# Reshaping a nanobody against a PIN domain protein

Our starting design is a nanobody that rests its CDR2 and CDR3 loops, and some framework, against a helix near the end of its target, a PIN domain-containing protein from Bifidobacterium longum.

Target: MAQGLTVVFDCNIYVTAAQAIGYSGSLADLEHIAPTLPFYRRKRAESLLWALKGGAGPVKFHVGWSNHIWKTVQHVLQHKYRWEIDDAVRFTDCVQMDLIDGTDGYVVDPVAEGFIRMDDHEDSSVYETARVLTDHPPVLLVADDMSFIQKVAYYHDHPQGATALITASTSRDFCTFCESLQATQSCC

Starting nanobody: QVQLQESGGGLVQPGGSLRLSCAASGSITDIDASGWYRQAPGKQRELVAAIFPLNYLEYADSVKGRFTISRDNAKNTVYLQMNSLKPEDTAVYYCTAYISSTKEYYWGQGTQVTVSS

Computed backbone of the complex, before any changes:
Amino acid sequence: MAQGLTVVFDCNIYVTAAQAIGYSGSLADLEHIAPTLPFYRRKRAESLLWALKGGAGPVKFHVGWSNHIWKTVQHVLQHKYRWEIDDAVRFTDCVQMDLIDGTDGYVVDPVAEGFIRMDDHEDSSVYETARVLTDHPPVLLVADDMSFIQKVAYYHDHPQGATALITASTSRDFCTFCESLQATQSCC
Amino acid sequence: QVQLQESGGGLVQPGGSLRLSCAASGSITDIDASGWYRQAPGKQRELVAAIFPLNYLEYADSVKGRFTISRDNAKNTVYLQMNSLKPEDTAVYYCTAYISSTKEYYWGQGTQVTVSS
Repeated sequence: MAQGLTVVFDCNIYVTAAQAIGYSGSLADLEHIAPTLPFYRRKRAESLLWALKGGAGPVKFHVGWSNHIWKTVQHVLQHKYRWEIDDAVRFTDCVQMDLIDGTDGYVVDPVAEGFIRMDDHEDSSVYETARVLTDHPPVLLVADDMSFIQKVAYYHDHPQGATALITASTSRDFCTFCESLQATQSCC
Repeated sequence: QVQLQESGGGLVQPGGSLRLSCAASGSITDIDASGWYRQAPGKQRELVAAIFPLNYLEYADSVKGRFTISRDNAKNTVYLQMNSLKPEDTAVYYCTAYISSTKEYYWGQGTQVTVSS
């Protein structure tokens, strides 16, 4: 029986993909673009490719995100990378269609006043997205900020309600997890 | 090159317990996934238990609640604690390991477990 896993990607993972595929690309384009990327960006792209596949081995992925996440992605693309707003919106619409809808995933509208504080507002909002998604456990956050990951692990190990249902990993470790699951199914 | 060596198999009465060990040796230090398969005479090999990154554990339905997989990363050793053993558990048990950095999958030579009155 396939087991479900709710996956929430940090905003920077989406921003990395947007920069790699450009204004008119699709997430599927990452398949041929990812091998050309340096290691740290490549693992972010590969983690999204695993999610686009919808699973690895016996695990089925359901990607969740929130109005906070897509607005943050749009903001970063516009203000840091000088994308026109229509291009930033087009990118997040493609994510919604190809990844969220494509994995029978979830769109949530998190409570603005989370009780769990992270190092900054962006991290707190990503964490609150995962907390709301504990209606569909377990929840895995994929992020490359080690201090954020460590704080998520702290609340997993010292739970306040549903925080015990939330774990986090880097994009590299998520890829290793997926590869390990797939290889075990394929070895025989 | 990695070598896997199983130990702890043997003859046990129904209801008894055994603990299998699988030690990894060689030039590879980072095993990402480990597991146990078994094969009884005349049957296909089946997954018994596996441990994956991110503490993801998988068990065959037939062993859930009776068997526990665990790993000691410092010793590069994976264990299978088998409780409440049944004659149906009689098989050769194989240890496996996957190394993501080289994309290599390894098998041990197997250890016999016999559950008989």

Numbering is sequential along each chain. The binder's Phe52, Pro53 and Tyr98 lie along that helix, while its Leu54 and Tyr56 bridge from target Phe177 to neighbouring strands. All structures and binding effects here are computed estimates that experiments would have to confirm.

## Ser100Ala and Tyr105Phe

So if I introduce Ser100Ala and Tyr105Phe, does predicted binding go down?

Result: No, it rises sharply. In CDR3, Ala100 gives up a hydrogen bond to target Glu179, while Phe105 trades target Thr184 for Ala183. Shedding two hydroxyls may make this surface easier to bury, though we cannot credit either swap alone. This mutant becomes the baseline, the design we build on.

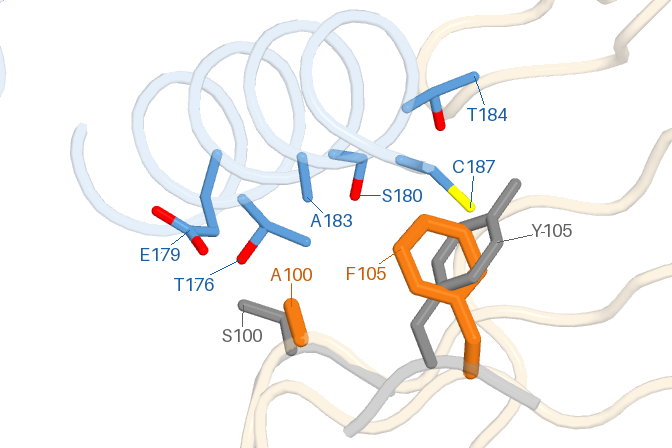
Ser100Ala and Tyr105Phe, old side chains gray and new ones orange, with target residues including Glu179, Ala183 and Cys187 in blue. Each close-up shows one of several predicted models, with close polar atoms joined by dashes; some don't hold up in repeat predictions, and the text doesn't count them.

## Glu58Leu

Your verdict on Glu58Leu: tighter, looser or the same?

Result: Tighter, by prediction. This CDR2 position keeps target Pro58 and adds Met1 and Gln3. Leucine probably suits proline and methionine better than a charged group does. We keep it.

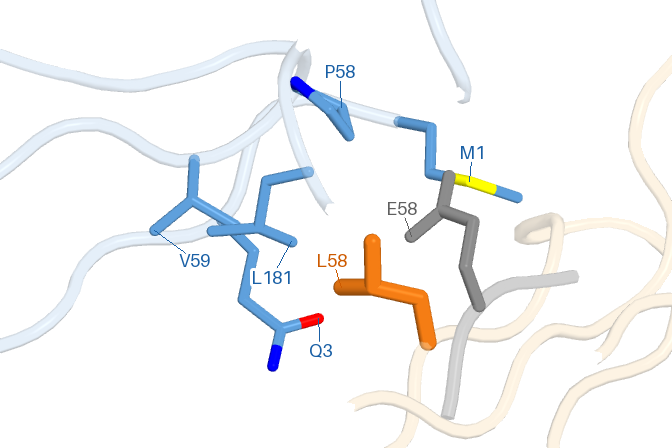
Glu58Leu beside target Met1, Gln3 and Pro58.

## Pro53Leu

Would Pro53Leu bind any differently from the baseline?

Result: No, predicted binding is essentially unchanged. Leucine still meets target Thr176 and Phe177 but leaves Ser180, and binder Leu54 slips off target Phe177. Either nonpolar side chain seems adequate here. Proline stays.

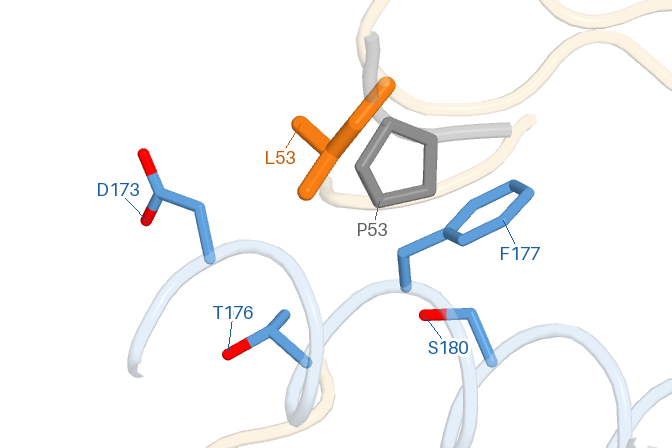
Pro53Leu with target Thr176, Phe177 and Ser180.

## Leu57Pro and Tyr98Arg

Tell me, do Leu57Pro and Tyr98Arg affect binding?

Result: They seem to: predicted binding weakens. Tyr98 lies across target Glu179, Ser180 and Ala183, hydrogen-bonding to the glutamate. Arginine keeps only Ala183, despite a charge that might attract Glu179. The lost ring plausibly outweighs Pro57's new backbone hydrogen bond to target Gln3. We keep neither swap.

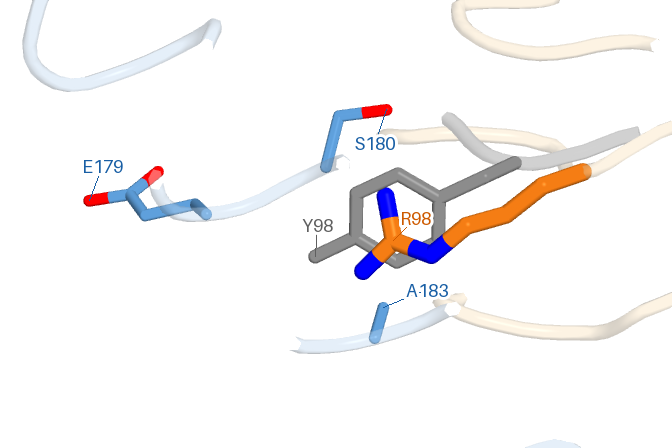
Tyr98Arg facing target Glu179, Ser180 and Ala183.

## Tyr98Thr

If I make Tyr98Thr alone, does predicted binding fall?

Result: Yes, it drops. Threonine only grazes the target helix and loses the hydrogen bond to Glu179. Contacts gained elsewhere do not compensate, suggesting that position 98 needs a broad side chain. The baseline stands.

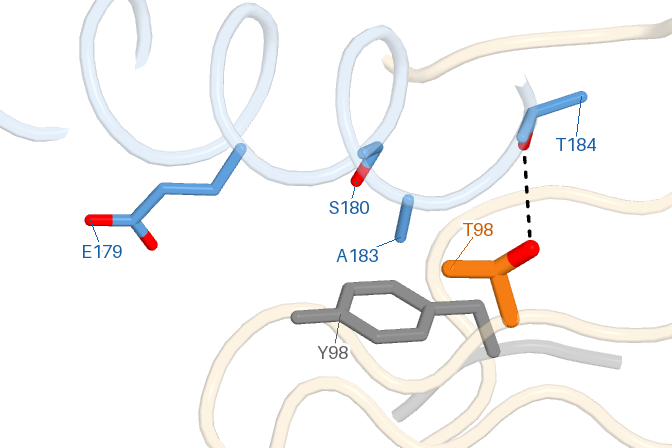
Tyr98Thr near target Glu179, Ser180, Ala183 and Thr184.

## Tyr56His and Tyr59Arg

Tighter, looser or the same with Tyr56His and Tyr59Arg?

Result: Much looser, as modelled. In CDR2, histidine retains target Phe177 but loses Val59 and the hydrogen bond to Gln3. Binder Tyr98 also loses its bond to target Glu179. Position 59 merely brushes target Met1 either way, so the smaller, more polar ring is a suspect, though arginine may contribute. We discard both.

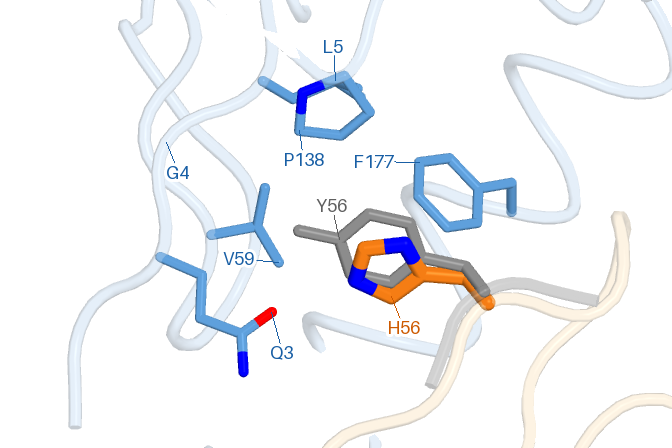
Tyr56His among target Gln3, Val59 and Phe177.

## Phe52Leu and Tyr98Leu

Would Phe52Leu with Tyr98Leu change how the nanobody binds?

Result: Yes, it is predicted to bind far more weakly. Leu52 no longer reaches target Thr184, and Leu98 loses target Glu179. Both remain on the helix, so hydrophobicity alone appears insufficient, and shape may matter. Neither carries forward.

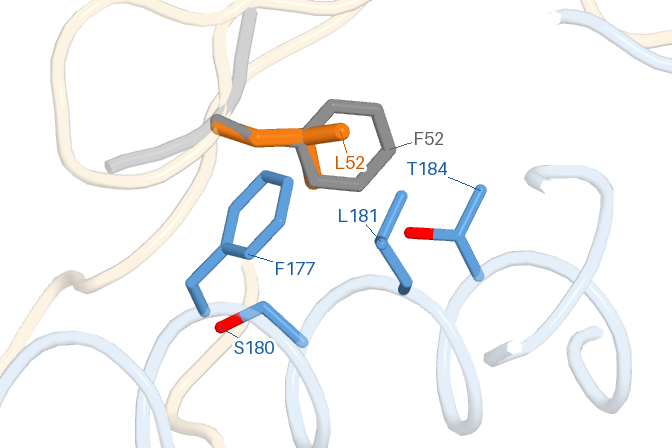
Phe52Leu against target Phe177, Ser180, Leu181 and Thr184.

## Phe52Val and Tyr98Phe

So if I introduce Phe52Val and Tyr98Phe, does binding go down?

Result: No, predicted binding goes up. Phe98 covers target Glu179, Ser180 and Ala183 without a hydrogen bond. Val52 touches the same target residues that leucine does, so the contrast with the previous mutant suggests that the ring at 98 matters more than its hydroxyl. Neither swap is isolated, and both enter the baseline.

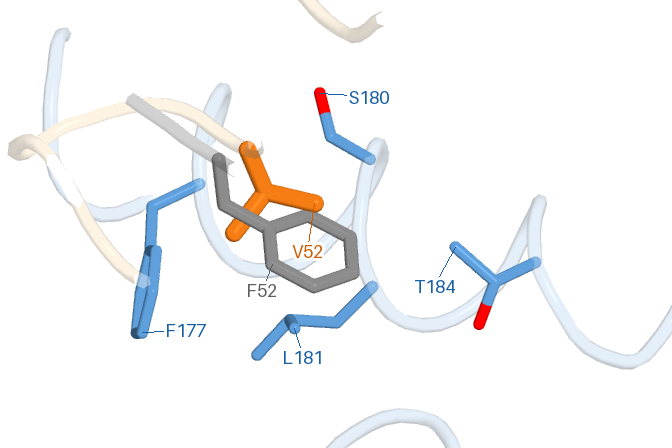
Phe52Val against target Phe177, Ser180, Leu181 and Thr184.

## Leu54Arg and Leu58Tyr

What is your verdict on Leu54Arg with Leu58Tyr: tighter, looser or the same?

Result: About the same, by prediction, but in a different pose. Arg54 exchanges target Leu140, Ser169 and Phe177 for a salt bridge to Asp173, close to the like charge of target Arg172. Tyr58 hydrogen-bonds to target Gln3 and meets Leu5, Pro138 and Phe177. Gains and losses may cancel, and we retain both leucines.

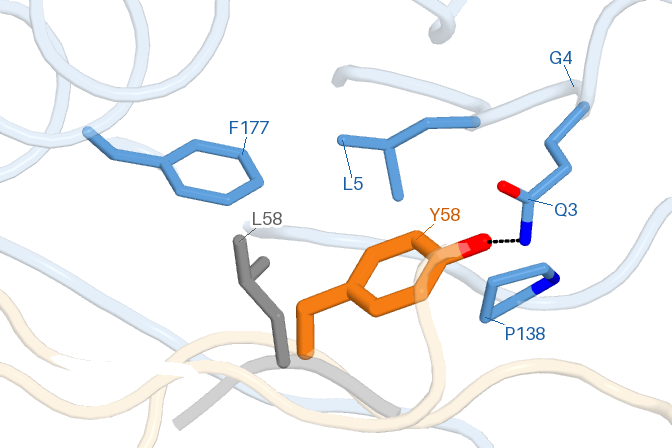
Leu58Tyr near target Gln3, Leu5, Pro138 and Phe177, with the old binder laid onto the new pose.

## Tyr59Arg and Phe105Gly

Would a mutant with Tyr59Arg and Phe105Gly bind differently from the baseline?

Result: Yes, far more weakly in the prediction. Glycine has no side chain to cover target Ala183 and Cys187, and may also loosen CDR3. Position 59 makes no lasting contact before or after, although an indirect cost from arginine remains possible. Both swaps are dropped.

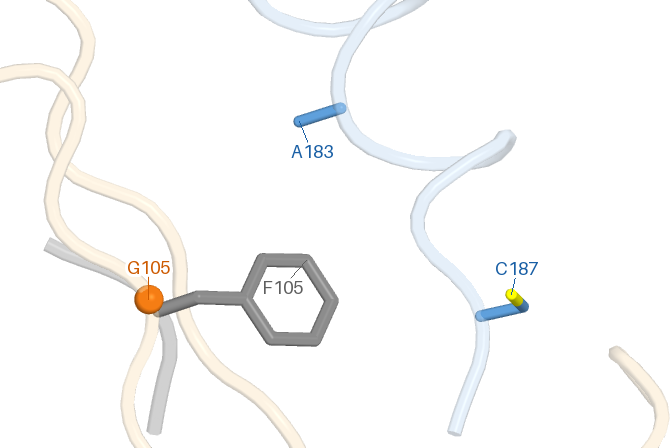
Phe105Gly beside target Ala183 and Cys187.

## Leu57Arg and Phe98Ser

Can you tell me whether Leu57Arg and Phe98Ser affect binding?

Result: Apparently so: computed binding weakens greatly. Small, polar serine lets go of target Glu179, Ser180 and Ala183. New hydrogen bonds, including one from Arg57's backbone to target Gln3, do not rescue this mutant, which again fits a need for a ring at 98. The baseline is unchanged.

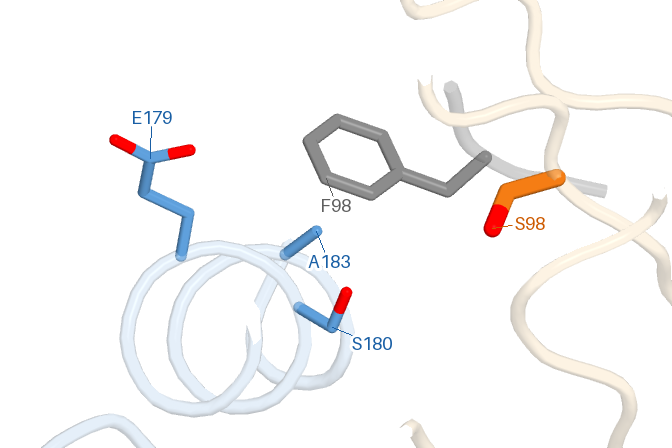
Phe98Ser facing target Glu179, Ser180 and Ala183.

## Tyr56Ser

If I introduce Tyr56Ser, should we expect binding to fall?

Result: Yes, predicted binding drops. The contacts with target Val59 and Phe177 vanish, and the pose changes, leaving serine skimming target His156 and Thr167. The tyrosine probably helps seat CDR2, and it stays.

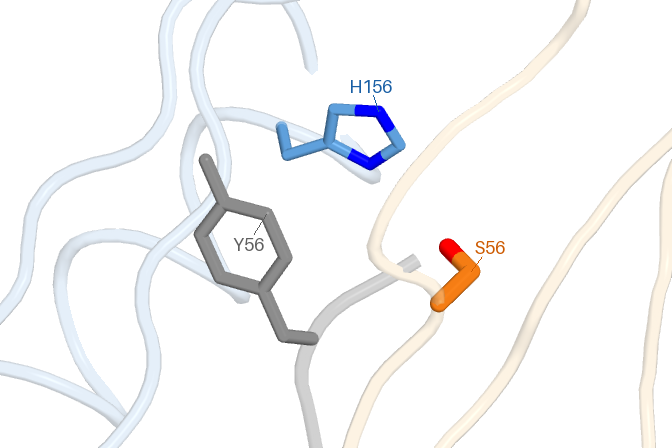
Tyr56Ser near target His156, with the old binder laid onto the new pose.

## Val52Tyr and Tyr59Met

Your verdict on Val52Tyr plus Tyr59Met: tighter, looser or the same?

Result: Tighter, as computed. Tyr52 keeps target Phe177, Ser180 and Leu181 and adds a hydrogen bond to Thr184. The binder's framework Tyr37 shifts its hydrogen bond to the backbone of target Gln185. Met59 only brushes target Met1, so Tyr52 is the likelier contributor, though untested alone. Both join the baseline.

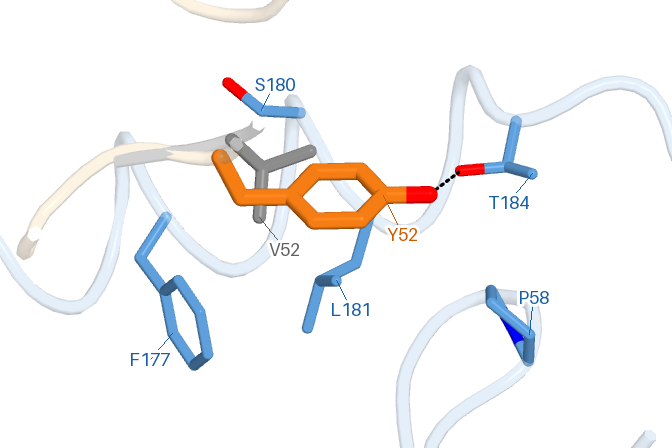
Val52Tyr with target Phe177, Ser180, Leu181 and Thr184.

## Tyr52Gln and Leu54Ile

Would Tyr52Gln and Leu54Ile leave binding any different?

Result: Yes, it is predicted to be much weaker. Glutamine keeps the same neighbours and hydrogen-bonds to both target Ser180 and Thr184, while Ile54 loses target Ser169. These contacts hardly explain so large a fall. Burying a polar amide, or branching closer to the backbone at 54, may be costly. We keep neither.

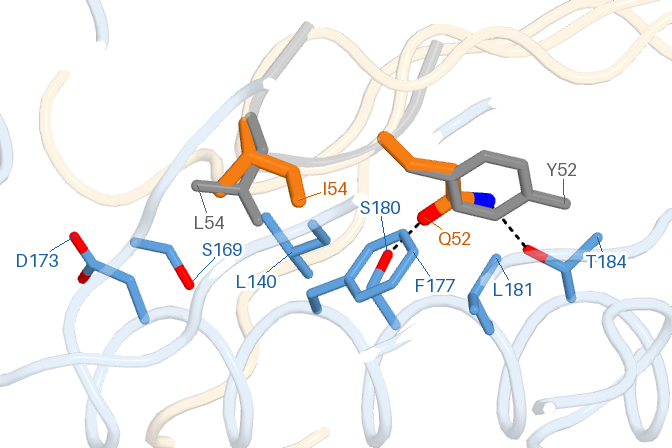
Tyr52Gln and Leu54Ile among target Leu140, Ser169, Phe177, Ser180 and Thr184.

## Tyr52Phe and Phe105Lys

Tell me, do Tyr52Phe and Phe105Lys affect binding?

Result: They appear to: modelled binding weakens. Phe52 still touches target Thr184 but cannot hydrogen-bond to it. Lys105 replaces ring contacts on target Ala183 and Gln185 with a hydrogen bond to Ala183's backbone. Either loss could be responsible, and neither swap is kept.

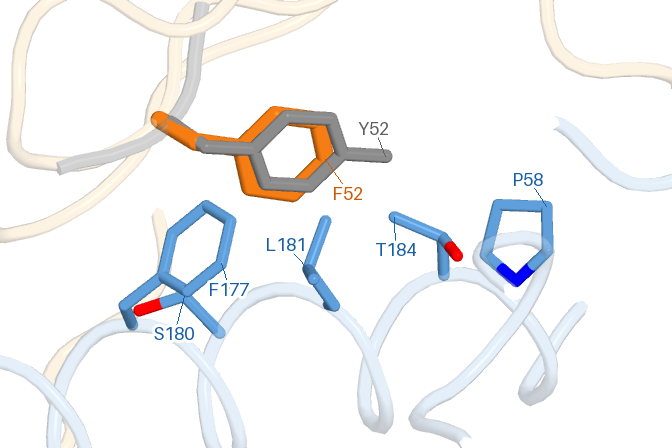
Tyr52Phe with target Phe177, Ser180, Leu181 and Thr184.

## What this target wants

The best design carries Phe52Tyr, Glu58Leu, Tyr59Met, Tyr98Phe, Ser100Ala and Tyr105Phe, and is predicted to bind far better than the start.

Final nanobody: QVQLQESGGGLVQPGGSLRLSCAASGSITDIDASGWYRQAPGKQRELVAAIYPLNYLLMADSVKGRFTISRDNAKNTVYLQMNSLKPEDTAVYYCTAFIASTKEFYWGQGTQVTVSS

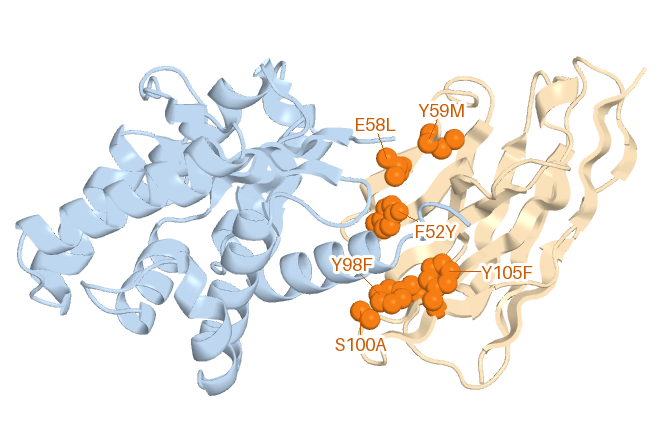
The final complex, target pale blue and binder pale orange, with side chains that differ from the start as orange spheres.

The predictions favor a largely nonpolar, aromatic binder face over the target's Thr176 to Gln185 stretch. In CDR3, that means phenylalanines at 98 and 105, accompanied by alanine at 100. In CDR2, they favor Tyr56 spanning target Val59 and Phe177, and leucine rather than glutamate at 58. Binder position 52 accommodates valine or phenylalanine, but the best design has tyrosine, whose hydroxyl reaches target Thr184. Position 53 tolerates proline or leucine.

They argue against replacing the binder's rings at 56, 98 and 105 with small or charged side chains. Be wary, too, of trading nonpolar contact for hydrogen bonds: several mutants gain such bonds and are still predicted to bind more weakly.